# Side-chain swaps in a nanobody against a DUF1971 protein

The target was a DUF1971 domain-containing protein from Sphingomonadaceae.

Target sequence: MTVPIAERGPPLPSGARAYRRIGPFGADAIPAGLLRRHDLKEGAWGLLSVLAGSIRFHWDDETGGARLLKTGDTMLIPPCVPHHLERQGSVTIEIAFCAP

Starting nanobody, numbered sequentially like the target: QVQLVESGGGLVQAGGSLRLSCAASGSTSSIFVMGWYRQAPGKQRELVAAIFVLDVTFYADSVKGRFTISRGNAKNTVYLQMNSLSVEDTAVYYCAAKPLSYYYNSVRPEKYDYWGQGTQVTVSS

Co-folded model of the target and the binder:
């Protein structure tokens, strides 16, 4: 059973700036680490953008939850919350990492 | 609670340029996702361009390389620079906005809370 996705904190601080961008990645080029349970270090946020196709986003903390992301969707990923991506077919994604 | 005011539409010759502006006012304390949509007669409203936090932008394939969305120095103002216009760009252009959801956001039109009245862009051959 898929738990509905809920917000995880903290929100992006005002004035946050991207310090690294990765991608775009097609489905077969997505780094394997993104497909396994991982988290971002303290003080770092990720902004996942789906440029084409679709991919499923999962929270892997105790509450869980998942959402299918499609072209034109973004998901903000806060620090220290375990998560992973699950391929569903063709997709192109891009990730911006940012900090205050 | 939020009003959007578009400006900059008009009549222009093919090959020409226009710059559309959209200013949001009212209860604008939230960070907004803002975008431009257009609708030609008999067609569905379609994305032209949208701008999210960290200046993440989305463009329709039909306008890539010709149109540029940007955010102004004033809060909650966006611009659409439209270059190399053709008759297929003739439409009513709508500004749209929504408060940023901290985690999930989308460019799909049904997700937007606020819409402007629209501004006509007419490209003559």

Every structure and every verdict on binding here came from computation, not from experimental measurement.

## CDR3 at target residues R8, L76 and D73

The first step was Y103N in the binder's CDR3, where the tyrosine had rested against target E7, R8, L76 and P78 and paired its backbone with that of L76. Predicted binding was stronger, and the variant became the running best. The asparagine kept the pairing, touched target W59 and hydrogen-bonded to the backbone of R8 and L76, while binder Y102 gained contact with target E7. A small amide probably suited these backbone groups better than a ring did.

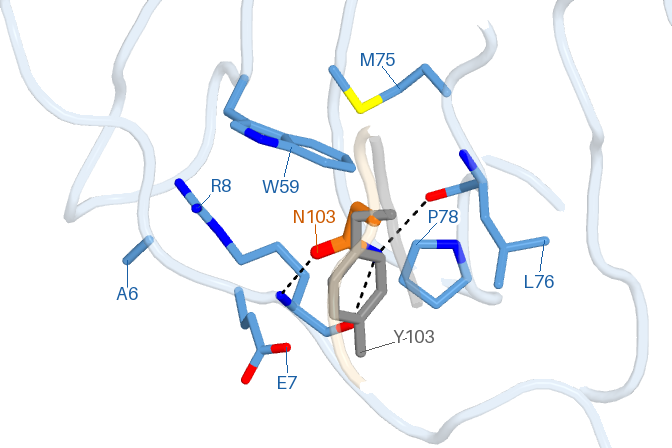
Y103N, with the old side chain in gray, the new one in orange and target residues, including R8, W59 and L76, in blue. These views use one predicted model apiece and draw its polar contacts as dashes; the discussion ignores those that don't recur across predictions.

Next, N103D/R108K changed that asparagine along with the CDR3 arginine that formed a salt bridge to target D73. Predicted affinity fell sharply. No reliable bound structure emerged, leaving the cause open. Aspartate lacks the amide's hydrogen-bond donor and lysine has less reach than arginine, so either swap could have mattered.

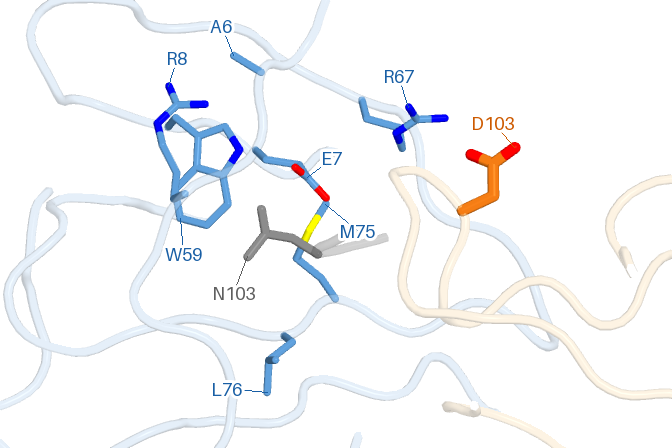
N103D laid onto the earlier design's pose, near target R8, W59 and L76.

## CDR2 on the target's strands

In CDR2, L54T replaced a leucine that lay against target R17, L47 and C98 and made a backbone hydrogen bond to R21. The swap was predicted to impair binding. Threonine retained only L47 and C98, suggesting that the longer nonpolar side chain filled this patch better.

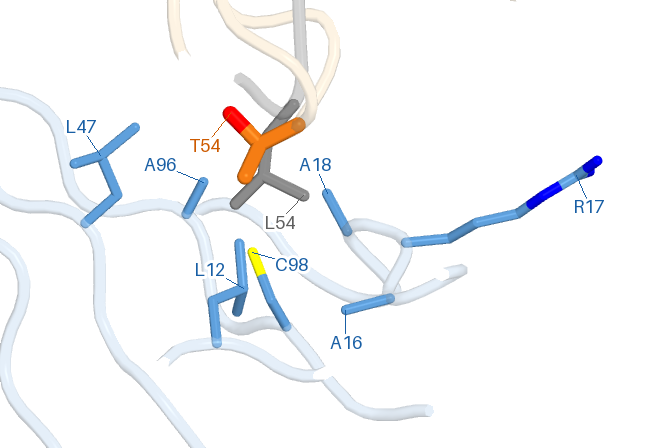
L54T among target R17, A18, L47, A96 and C98.

F52Y/F58Y/Y102H altered three binder rings. F52 had touched target T74, F58 had covered target L51, G72 and T74, and Y102 had met target E7. Predicted binding was much weaker than for the running best. Y52 and H102 kept their partners and added hydrogen bonds, to the target's G72 backbone and to E7 respectively, but Y58 shifted to target T71. The new bonds may have been poor compensation for the displaced ring, although no swap was isolated.

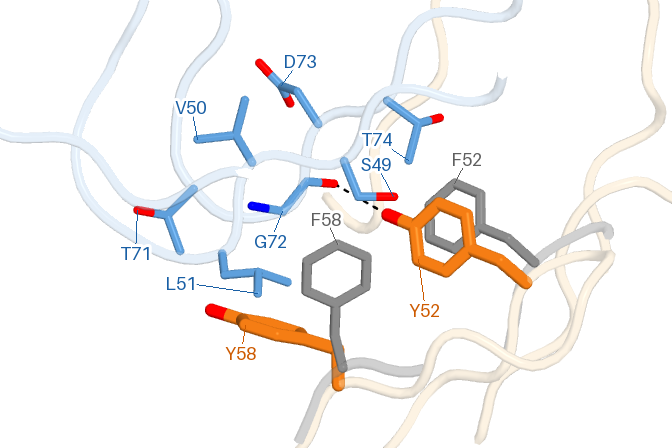
F58Y and F52Y beside target L51, T71, G72 and T74.

The following step, F58I, changed only the binder ring over target L51, G72 and T74. It was predicted to destabilize the complex. Isoleucine found no lasting contact, so hydrophobicity alone seemed insufficient without the right shape or reach.

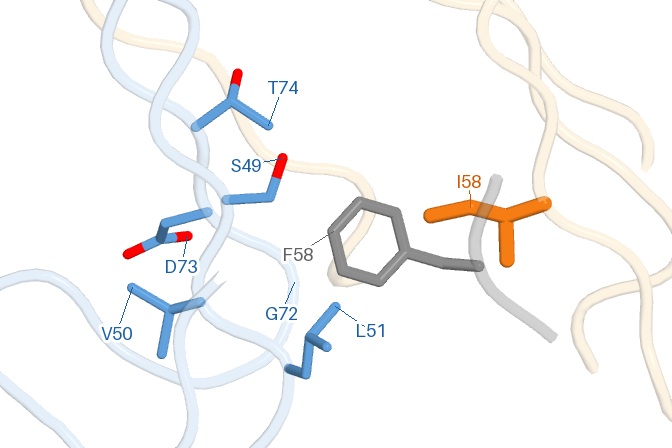
F58I with target L51, G72 and T74.

## Both loops around the G72–L76 strand

N103R/S106G/R108N replaced three polar CDR3 residues. N103 had bonded to the backbone of target R8 and L76, while S106 and R108 had both engaged target D73. Predicted affinity dropped steeply, and the nanobody could not be placed with confidence. Losing side-chain partners for D73 was a plausible cause, as was forcing a long, charged residue into the asparagine's site.

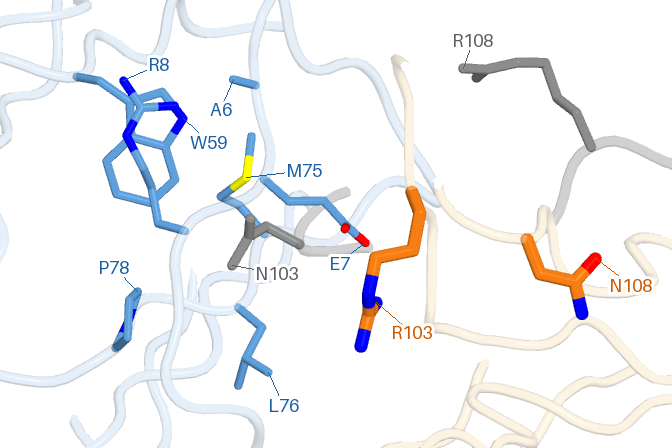
N103R and R108N overlaid on the earlier design's pose, with target E7, R8, W59 and L76.

F52L/Y102G removed the binder rings that touched target T74 and E7, respectively. The pair was predicted to improve binding, and both swaps were carried forward. L52 still met target T74, whereas G102 only grazed target E7 and L76. Neither ring appeared necessary, but the contacts did not explain the gain. Glycine may have let CDR3 settle more easily.

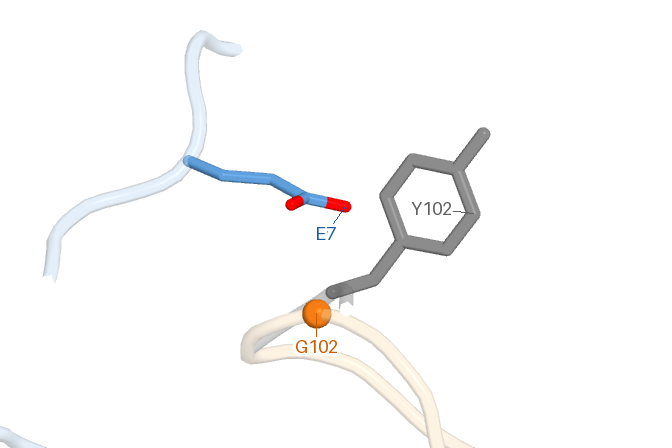
Y102G next to target E7.

F58L/N105S combined a swap at the ring over target L51, G72 and T74 with one at a CDR3 residue whose backbone paired with T74. Predicted affinity was essentially unchanged, and the running best stayed in place. L58 held on to target L51, and S105 preserved the backbone bond. Unlike isoleucine, leucine apparently reached enough of the ring's patch to stand in for it, at least in this pairing.

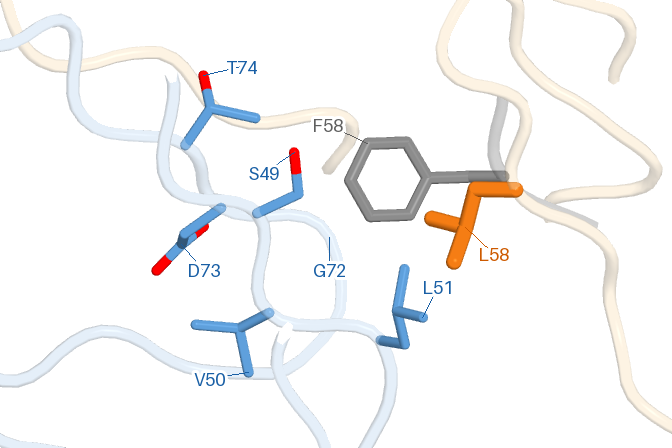
F58L facing target L51, G72 and T74.

In D55K/Y104F, the CDR2 aspartate had lacked a steady partner, while the CDR3 tyrosine had lain against target R67, L69, D73 and M75 and hydrogen-bonded to D73. Predicted binding remained about level, and neither swap was kept. F104 preserved the packing without the hydrogen bond, K55 brushed target R21, and binder S106 gained packing against target D73. The ring at 104 therefore seemed more important than its hydroxyl.

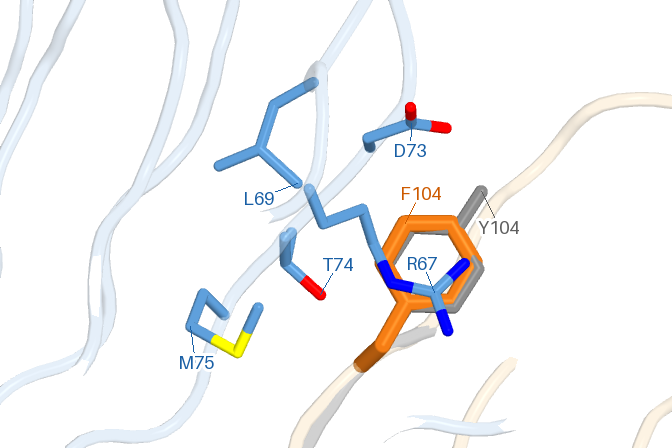
Y104F among target R67, L69, D73 and M75.

## Position 103 and the target's N-terminal loop

V33A/P99R/N103M changed two binder residues without steady target contacts, in CDR1 and CDR3, plus the asparagine that engaged target R8, W59 and L76. Predicted affinity rose, making this the running best. Methionine lay against target E7 and L76 and had backbone hydrogen bonds with both, while A33 and R99 made no lasting contact. Those two might have influenced loop shape, but the gain could not be assigned to any one swap.

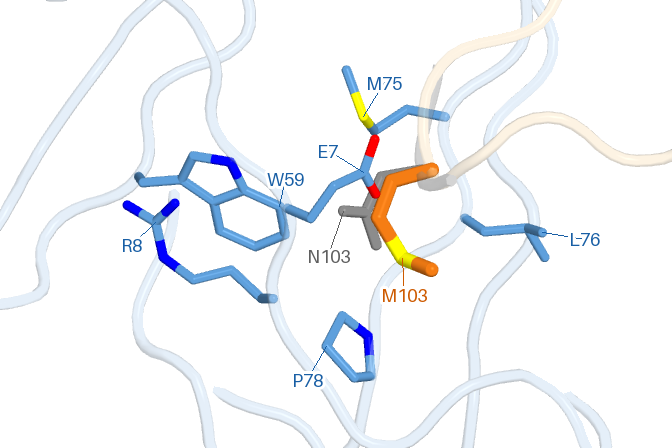
N103M near target E7, R8, W59 and L76.

V56I/M103F then exchanged that methionine, along with a CDR2 valine that touched target L47. The combination was predicted to destabilize the complex severely. F103 spread across target I5, A6, E7, W59, M75 and L76 but lost the backbone bond to E7, and I56 only skimmed L47 and nearby target residues. Extra bulk at either site may have disturbed the fit, though the contacts gave no clear reason for so large a loss.

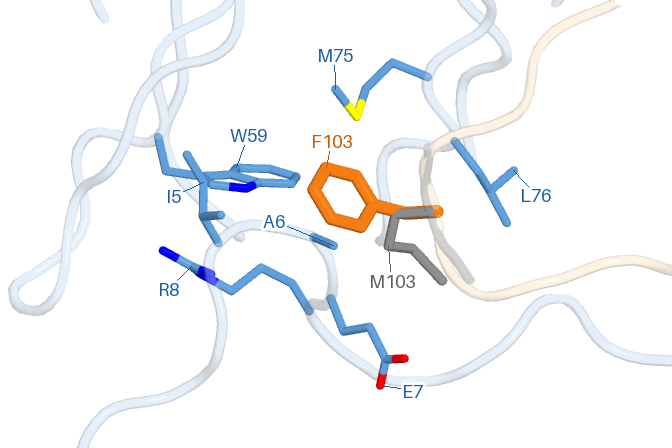
M103F with target I5, A6, E7, W59, M75 and L76.

## The rim around target D73

S106F put a ring in place of the CDR3 serine that hydrogen-bonded to target D73. Predicted binding was far weaker, with no dependable arrangement of the two proteins. Phenylalanine could not supply the hydroxyl's bond and was probably too large to sit so close to the target strand.

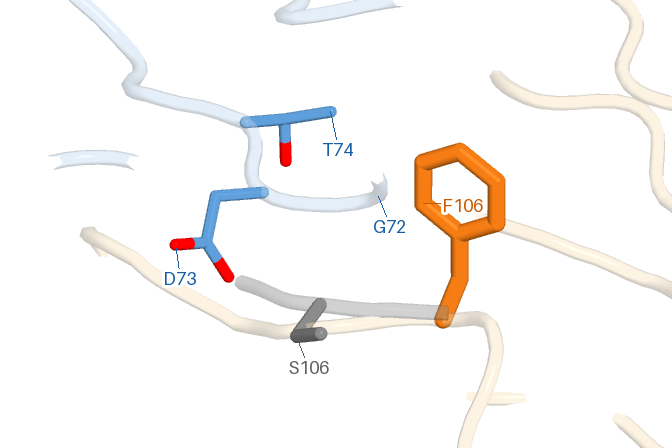
S106F alongside target G72, D73 and T74.

F58H/Y104G/N105A involved both loops. Binder F58 had covered target L51, G72 and T74, Y104 had leaned on target R67, L69 and D73, and N105 had bonded through its backbone to target T74. The step was predicted to impair binding greatly, and it yielded no trustworthy complex. Deleting one ring and making another more polar probably cost much of the nonpolar packing, although the individual effects were unresolved.

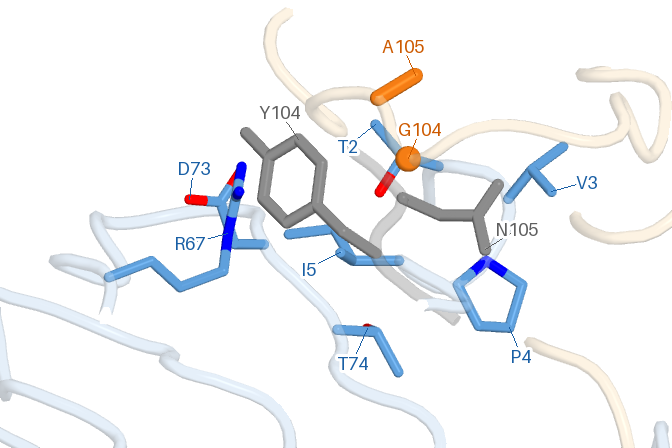
Y104G and N105A, with target residues including R67, D73 and T74.

## CDR3 along the strand, with F58 beside it

K98Q/M103N replaced a CDR3 lysine that had no steady target contact and the methionine lying against target E7 and L76. It was predicted to stabilize the complex and became the running best. N103 again hydrogen-bonded to the backbone of target R8 and L76, and it nestled against R8 and W59. Q98 found no lasting partner. The result fitted a preference for an amide at 103, though removing the lysine's charge might also have helped.

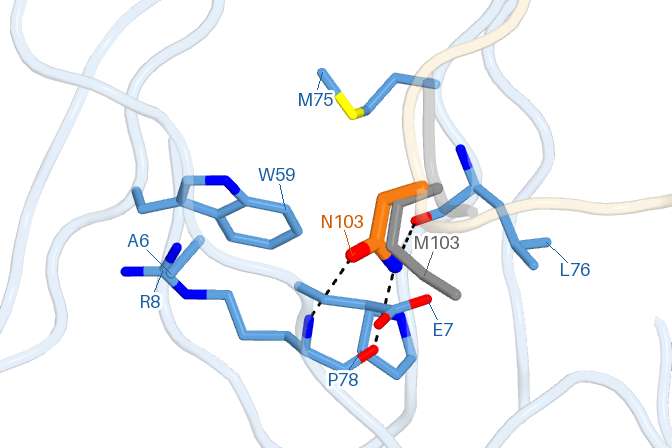
M103N among target E7, R8, W59 and L76.

F58Y/V107S added a hydroxyl to the ring over target L51, G72 and T74 and replaced the CDR3 valine that met G72 through packing and a backbone bond. A large fall in predicted affinity followed, and the binding geometry was left uncertain. Both variants carrying Y58 had fared badly, casting suspicion on the hydroxyl, but each included other swaps. Here the loss of the valine's nonpolar surface could also have counted.

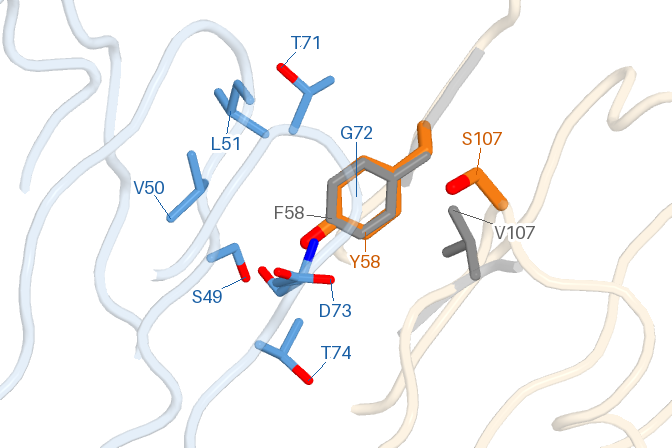
F58Y and V107S placed on the earlier design's pose, beside target L51, G72 and T74.

With F58K/N103R/S106Y, the binder exchanged its ring over target L51, its amide at target R8 and L76, and its serine at target D73. Predicted binding weakened drastically. No credible pose was available to inspect, but the step echoed earlier losses involving arginine at 103 or a ring at 106, and it put a charge at a largely nonpolar contact.

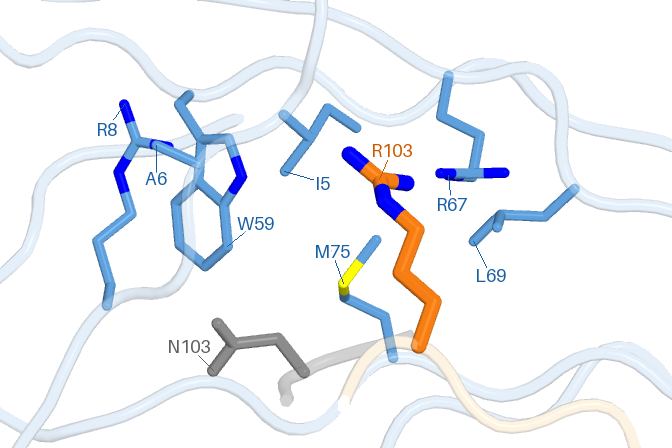
N103R superimposed on the earlier design's pose, near target R8, W59, R67 and M75.

N103Y/Y104F/N105G changed consecutive CDR3 residues. N103 had engaged target R8, W59 and L76, Y104 had met target R67, L69, D73 and M75, and N105 had paired with target T74. Predicted affinity fell. Y103 contacted target I5, W59, L76 and P78, F104 kept its packing but lost the bond to target D73, and the backbone pairing survived. Binder V56 also gained contact with target L47. Because swaps at 104 and 105 had been tolerated in other combinations, losing the amide at 103 was the likeliest cause, though glycine's flexibility could have contributed.

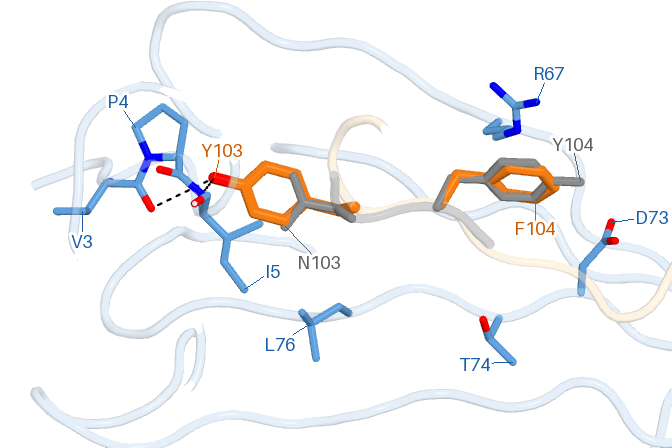
N103Y and Y104F with target I5, R67, D73 and L76.

G102R/Y104A replaced a glycine in faint contact with target E7 and L76 and the tyrosine spanning target R67, L69, D73 and M75. The swaps were predicted to destabilize the complex markedly. R102 scarcely reached target E7, and A104 retained target R67 and M75 but lost L69 and D73. The missing ring was the most direct explanation, although arginine might also have constrained the loop.

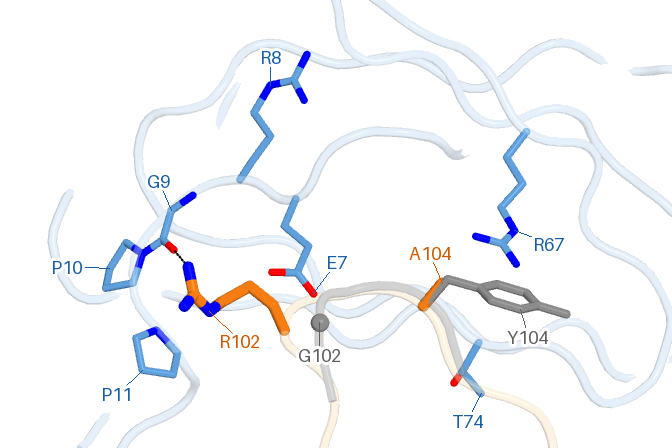
Y104A and G102R near target E7, R8, R67 and T74.

## The interface as a whole

The best design overall came from the K98Q/M103N step and differed from the start by V33A/F52L/K98Q/P99R/Y102G/Y103N. Its predicted binding was far stronger than the starting nanobody's, and its interface was modelled with confidence.

Final sequence: QVQLVESGGGLVQAGGSLRLSCAASGSTSSIFAMGWYRQAPGKQRELVAAILVLDVTFYADSVKGRFTISRGNAKNTVYLQMNSLSVEDTAVYYCAAQRLSGNYNSVRPEKYDYWGQGTQVTVSS

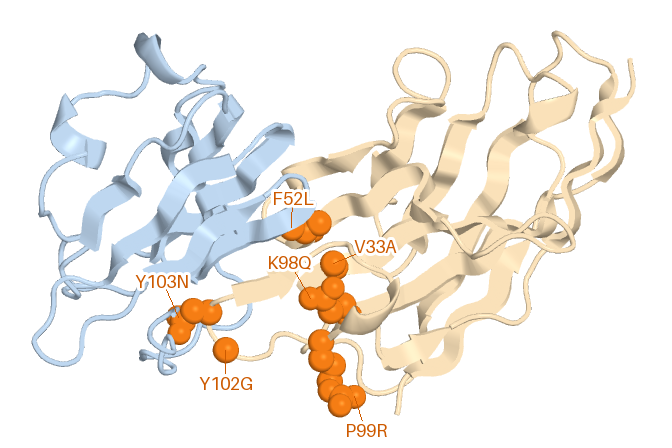
The whole final complex, with the target in pale blue, the binder in pale orange and side chains that differ from the start as orange spheres.

The predictions favored a CDR3 that ran along the target's G72–L76 strand, with binder positions 103, 105 and 107 supplying backbone hydrogen bonds. On that frame they favored asparagine at 103 to bond with the target backbone, an aromatic ring at 104 over target R67, L69 and M75, and a small hydrogen-bonding residue at 106 beside target D73. Binder V107 on target G72 and the salt bridge from R108 to target D73 were retained, though neither was varied alone.

In CDR2 the predictions favored nonpolar side chains with sufficient reach: leucine at 54 against target L47 and C98, and phenylalanine, or perhaps leucine, at 58 against target L51. Binder F32 and L100 added packing on target L47 and L76, respectively, while positions 52 and 102 needed no ring.

The clearest things to avoid were a bulky ring at 106, threonine at 54 and isoleucine at 58. Combined swaps also argued, less directly, against a charge at 103, a polar group at 58 and removal of the ring at 104.